A binder for this site on a bacterial acylphosphatase had to meet several kinds of chemistry at once. Exposed aromatic rings lay beside positively charged arginines, and the neighbouring loops, with their glycines, prolines and serines, offered small polar groups and bare backbone.

Target sequence: MNEDIYAVNLYVSGRVQGVGFRFYTVRVAKRFGITGWVRNLYDGRVEIYAEGRKPNVQGFIEEIKVGPPSAHVSNVVEHWKKIPKHHFGDFSITF

Starting design, a minibinder of 64 residues: MKSKIEIQRELFEQFKASDDRDEKRELMDKIADINIKADGPDFTSEEWREADNIAAIAYKEVNQ

Predicted starting complex, target first:
């Protein structure tokens, strides 16, 4: 049975680069069964593409808002869309 | 007592010296774990940059 798959683009602001954030994101994504990617942006933000079932994506986002101990997440912008199928088979850091 | 950056450096030396893919993955996971769990006082700004670079190099090798 096909069920709705959601994707979200997240833009994470704050003290979020060079504090283990991307590696934290990979760990959380695996825990929630999220596929996609995470990368640092040149403007100091972290960008995440996450796909999965809506409750899992929502739980993932809640952990992203916490971040690892050395991070300070000041804002998270969420751009949601429904997609016909997963575009990625895993979750990884892009450089 | 060893600082967290000294532990990272030692793990990275072991990573570079290993010829075993399973061992390299385990070492990469340990390196990443320290970066994830470190608190703000654990590293200076320069040490954060070093720790981030170590983790990125290990991650790239294991996953690419």
């Amino acid at each position: 049975m096909n069920e709705d798959i959601y994707a979200v683009n997240l833009y994470v602001s704050g003290r979020v680069q060079g504090v283990g954030f991307r590696f934290y994101t990979v760990r959380v994504a695996k825990r929630f069964g999220i596929t996609g990617w995470v990368r640092n942006l040149y403007d100091g933000r972290v960008e995440i593409y996450a796909e999965g079932r809506k409750p899992n994506v929502q739980g993932f986002i809640e952990e992203i808002k916490v971040g690892p101990p050395s991070a300070h997440v000041s804002n998270v912008v969420e751009h949601w869309k429904k997609i016909p199928k997963h575009h990625f088979g895993d979750f990884s850091i892009t450089f | 007592m060893k600082s967290k950056i000294e532990i990272q450096r030692e793990l990275f030396e072991q990573f570079k010296a290993s010829d075993d893919r399973d061992e390299k993955r385990e070492l990469m996971d340990k390196i990443a774990d320290i970066n994830i769990k470190a608190d703000g006082p654990d590293f200076t700004s320069e040490e954060w940059r070093e720790a981030d670079n170590i983790a990125a190099i290990a991650y790239k090798e294991v996953n690419q």

All structures and outcomes here were computed, and none was confirmed by experiment.

In the starting model, helix 2 of the binder laid Ala32 against target Phe23, and Ile36 against target Phe23, Tyr24 and Arg27. That arginine also formed a salt bridge with binder Asp33 and a backbone hydrogen bond with binder Asp29. The binder loop from Ala38 to Gly40 made backbone hydrogen bonds to target Ser70. Along helix 3, binder Trp48 and Asp52 met the target's Gly18 loop, Ala55 touched target Phe23, and Ala56, Tyr59 and Lys60 gathered around target Phe95. Each trial was made on the current lead, the best design up to that point, and compared with it.

Trial 1 introduced R49E, and computed binding went down sharply. Neither arginine nor glutamate at this helix 3 position kept a stable contact with the target, and the only change at the interface was new packing of binder Tyr59 against target Ser92. The contacts did not explain the loss. The starting design remained the current lead.

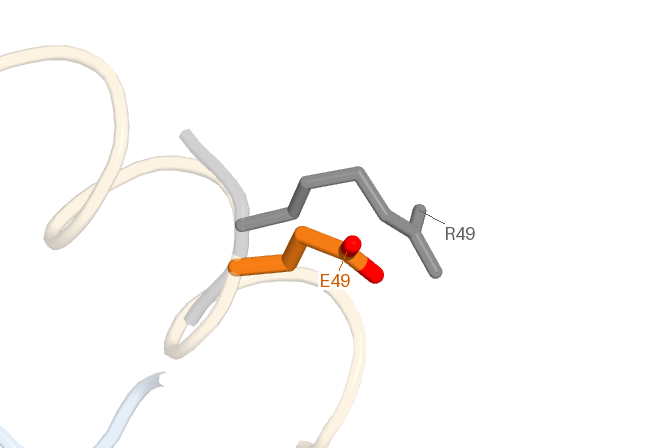
R49E, with no target residue near enough to draw; close-ups show the old side chain in gray, the new one in orange and target residues in blue. Only one of the repeated predictions is pictured each time, with dashes for its possible hydrogen bonds; the discussion ignores those that don't recur across predictions.

In trial 2, D52E was predicted to improve binding. Asp52, on binder helix 3, had rested against target Gly18 and formed a salt bridge with target Arg22. Glu52 kept both interactions and added a hydrogen bond to the backbone of target Gly20. Its extra methylene probably let the carboxylate reach the loop while still pairing with the arginine. This variant became the current lead.

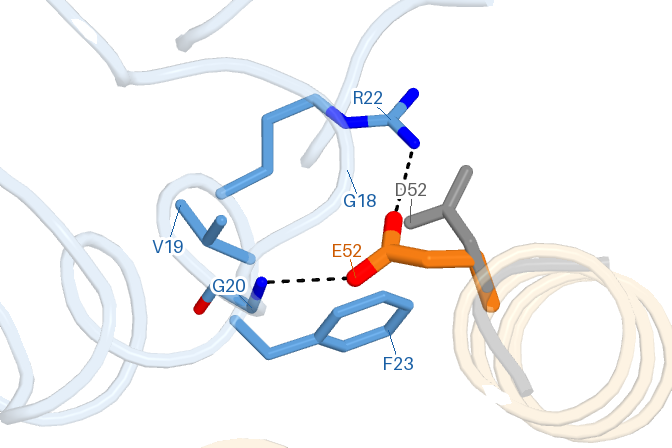
D52E beside target Gly18, Val19, Gly20, Arg22 and Phe23.

Trial 3, E52V, scored far below the current lead. The variant could not be placed reliably on the target, so its contacts were unknown. Valine is short and nonpolar, and the likely cost was the loss of the carboxylate that had engaged target Gly20 and Arg22. Glu52 was retained.

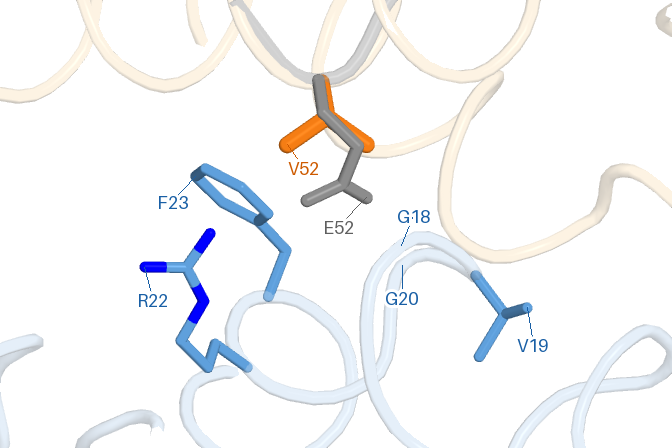
E52V laid onto the earlier design's pose, with target Gly18, Gly20, Arg22 and Phe23.

With E52L in trial 4, the modelled interaction got much weaker, and again no dependable binding arrangement emerged. Leucine is closer to glutamate in size and suits a helix better than valine does. Its similar result suggested that the missing charge and hydrogen bonding mattered more than shape. The mutation was dropped.

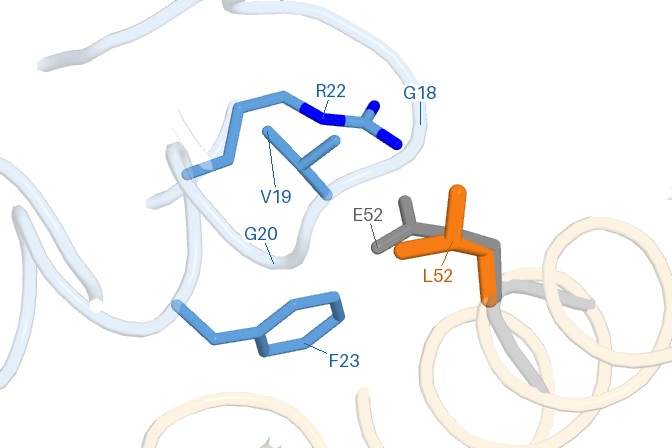
E52L superimposed on the earlier design's pose, near target Gly18, Gly20, Arg22 and Phe23.

Trial 5 tested A32I, which left computed binding about level. On binder helix 2, Ala32 had touched only target Phe23, whereas isoleucine also reached target Arg27. Elsewhere, binder Asp29 gained a salt bridge to that arginine, and binder Trp48 lost its contact with target Gly18. The gains and the loss may have offset each other, and the current lead kept alanine.

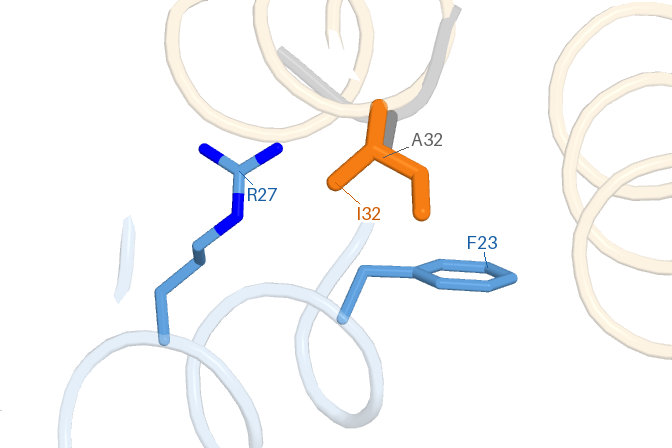
A32I with target Phe23 and Arg27.

W48D, in trial 6, was predicted to diminish binding greatly. The tryptophan on binder helix 3 had spread across target Gly18, Val19 and Ser70, while the aspartate variant had no trustworthy position on the target. A broad indole ring can cover shallow loop surface and shield it from water, which a small charged side chain presumably could not do. Trp48 stayed.

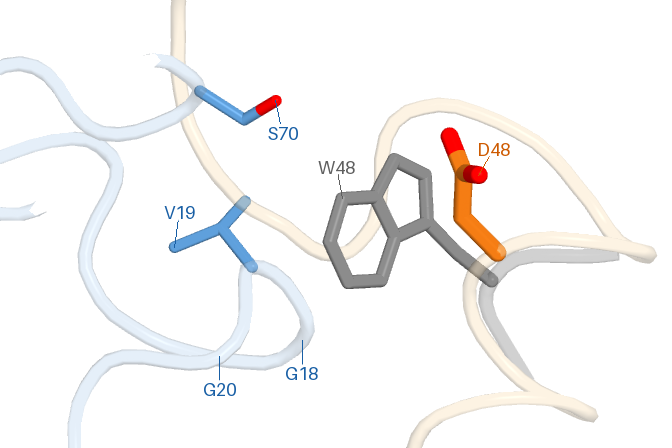
W48D laid onto the earlier design's pose, with target Gly18, Val19, Gly20 and Ser70.

In trial 7, I36V scored far below the current lead and was discarded. Valine on binder helix 2 still touched target Phe23, Tyr24 and Arg27, as isoleucine had, and binder Asp33 gained packing against Arg27. The contact partners alone therefore did not account for the drop. One possibility was that valine, a carbon smaller, filled the space beside the aromatic rings less snugly.

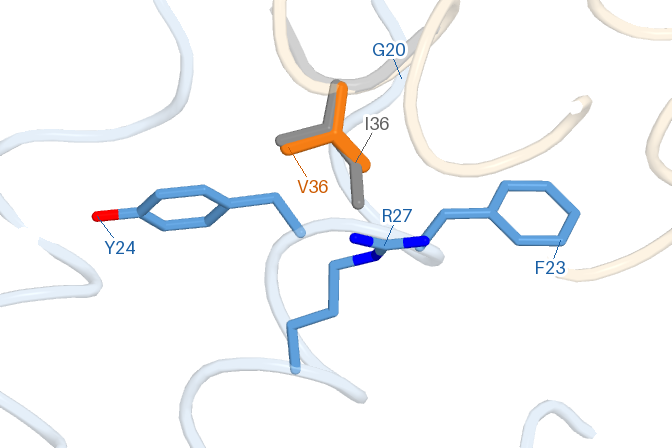
I36V among target Gly20, Phe23, Tyr24 and Arg27.

Trial 8 combined R49E+A56D, and the pair was predicted to boost binding. Both mutations lay on binder helix 3, where position 49 still made no lasting contact with the target. Ala56 had leaned on target Phe95; Asp56 kept that contact and added a salt bridge to target Arg22, already the partner of binder Glu52. The new charge pairing was a plausible source of the gain, especially as R49E alone had scored far below the starting design. However, A56D was never tried alone and the background had changed, so neither mutation could be given the credit. Both were carried into the current lead.

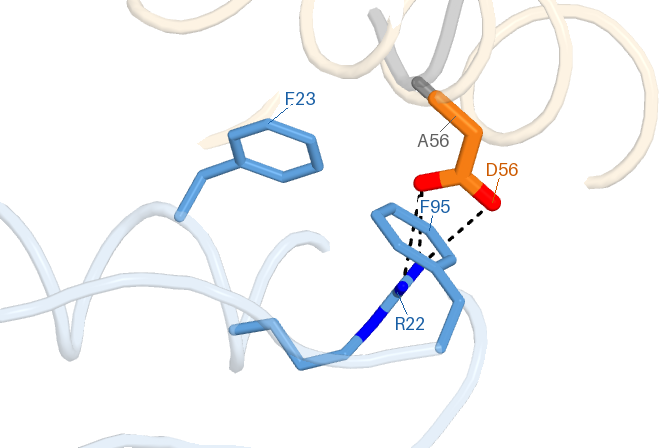
A56D with target Arg22, Phe23 and Phe95.

Trial 9 applied A32I to this new background, and computed binding went down. Isoleucine touched only target Phe23, just as alanine did, without the reach to target Arg27 seen in trial 5. Added bulk with no new partner may have been a burden, although the contacts gave no firm reason. Ala32 was kept.

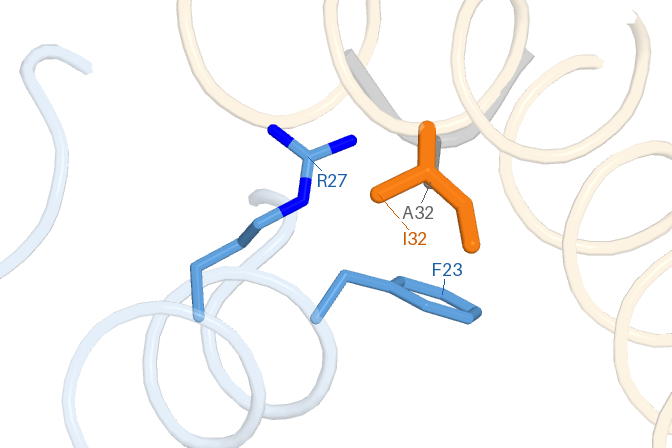
A32I next to target Phe23 and Arg27.

After E47D in trial 10, the modelled interaction was essentially unchanged. Neither acid at this helix 3 position engaged the target consistently. Binder Asp39 lost its backbone hydrogen bond to target Ser70, apparently at little cost. The mutation was not adopted.

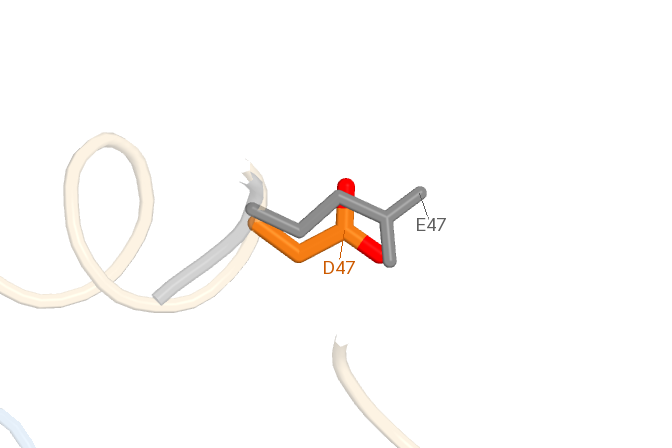
E47D, with no target residue close enough to be shown.

Trial 11, Y59W, was predicted to impair binding. Tyr59 on binder helix 3 had nestled against target Phe23, Ile93 and Phe95 and formed a hydrogen bond to the Ile93 backbone. Tryptophan kept those packing partners and added target Val26 and Ser92, but lost the hydrogen bond. Wider coverage seemed not to repay the loss of a well-placed hydroxyl, and tyrosine remained.

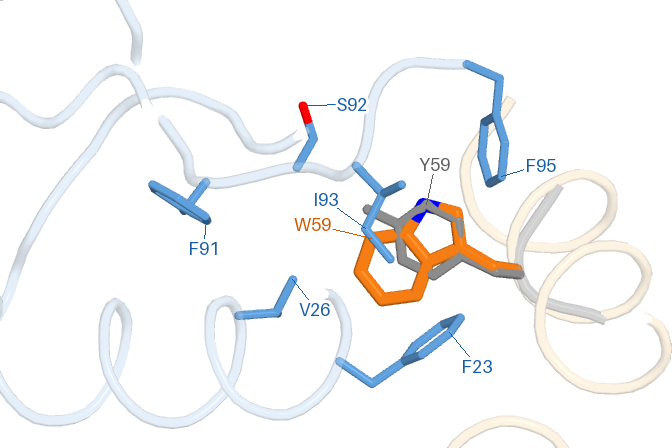
Y59W with target Phe23, Val26, Phe91, Ser92, Ile93 and Phe95.

In trial 12, D39A scored about the same as the current lead. This binder loop residue made a backbone hydrogen bond to target Ser70 both before and after the mutation. A bond made through the main chain needs no particular side chain, which probably explained the tolerance. The current lead kept Asp39.

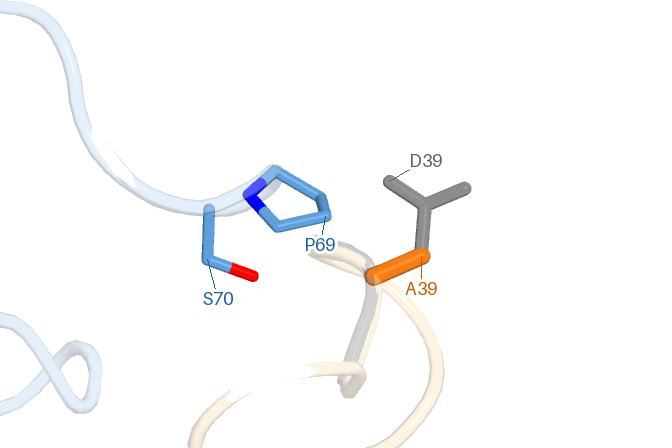
D39A near target Pro69 and Ser70.

Trial 13 paired K37Q+A38I, and the modelled interaction got much weaker. Position 37, at the end of binder helix 2, only grazed target Pro69 as either lysine or glutamine. In the adjoining loop, Ala38 had made a backbone hydrogen bond to target Ser70, whereas Ile38 lost it and merely brushed Pro69. The branched side chain may have displaced the loop, but the effects of the two mutations were not separated. Neither was kept.

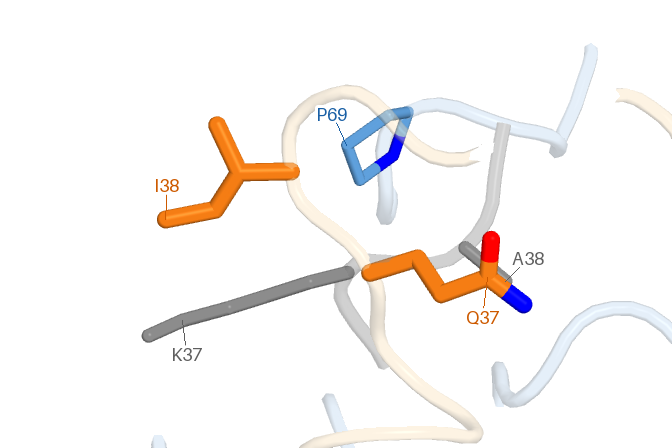
K37Q+A38I by target Pro69, with the old binder laid onto the new pose.

With K30Q in trial 14, computed binding held roughly steady. This helix 2 position had no persistent target contact as lysine or as glutamine, consistent with a charge that mattered little to the interface. The current lead was unchanged.

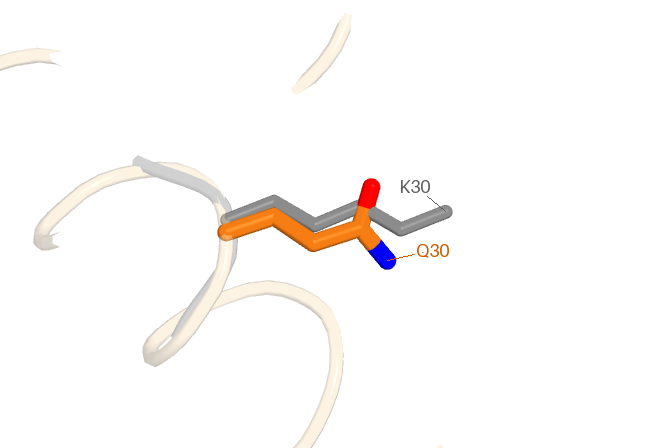
K30Q, with no target residue within drawing range.

Trial 15 introduced P41D, and computed binding went up. Neither proline nor aspartate in this binder loop held a contact with the target, so direct interactions offered no explanation. Replacing proline might have eased the loop's geometry, or the added negative charge might have suited a site bearing arginines. The variant became the current lead.

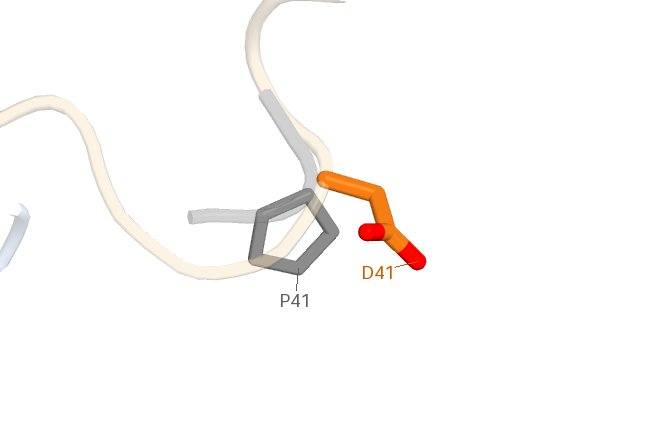
P41D, with no target residue near enough to appear.

In trial 16, E52V was made on that lead and was predicted to impair binding severely. Glu52 had touched target Gly18 and bonded to target Gly20 and Arg22, while the valine variant, as in trial 3, could not be docked with any certainty. Binder Asp56, which also paired with Arg22 in the current lead, apparently could not stand in for the glutamate. The mutation was rejected.

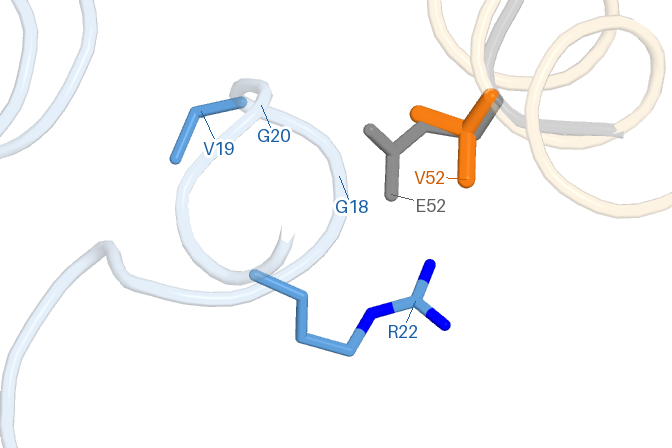
E52V overlaid on the earlier design's pose, with target Gly18, Val19, Gly20 and Arg22.

The best design overall came from trial 15 and carried P41D+R49E+D52E+A56D. It scored far above the starting design, and its interface was predicted with confidence.

Final sequence: MKSKIEIQRELFEQFKASDDRDEKRELMDKIADINIKADGDDFTSEEWEEAENIADIAYKEVNQ

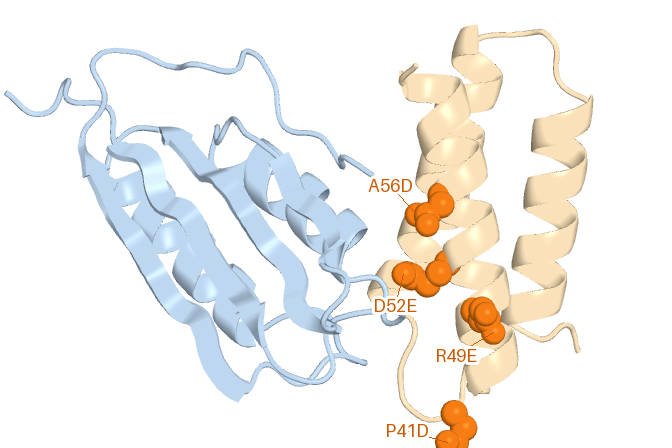
The whole final complex, with the target in pale blue, the binder in pale orange and the side chains that differ from the start as orange spheres.

Taken together, the predictions favored a binder with acidic side chains around target Arg22. Glutamate was preferred at binder position 52, where it also reached the target's Gly20 backbone. Aspartate at 56 joined it at the arginine, though its benefit was seen only together with R49E. Around these charges, the models favored a broad aromatic ring at 48 over the target's Gly18 loop, isoleucine at 36 against target Phe23, Tyr24 and Arg27, and tyrosine at 59 to combine aromatic packing with a hydrogen bond to target Ile93. Alanine sufficed at 32 and 38, binder Asp33 paired with target Arg27 but was never varied, and aspartate at 41 was favored without a steady contact of its own.

The predictions argued against nonpolar side chains at binder position 52, a small acid at 48, valine at 36, tryptophan at 59, and the K37Q+A38I pair. Extra bulk at 32 brought no predicted gain, and R49E alone was strongly disfavored in the starting design. Touching more of this target was not enough to raise computed binding: the preferred designs kept their close nonpolar packing and placed polar groups where the target's arginines and exposed backbone could meet them.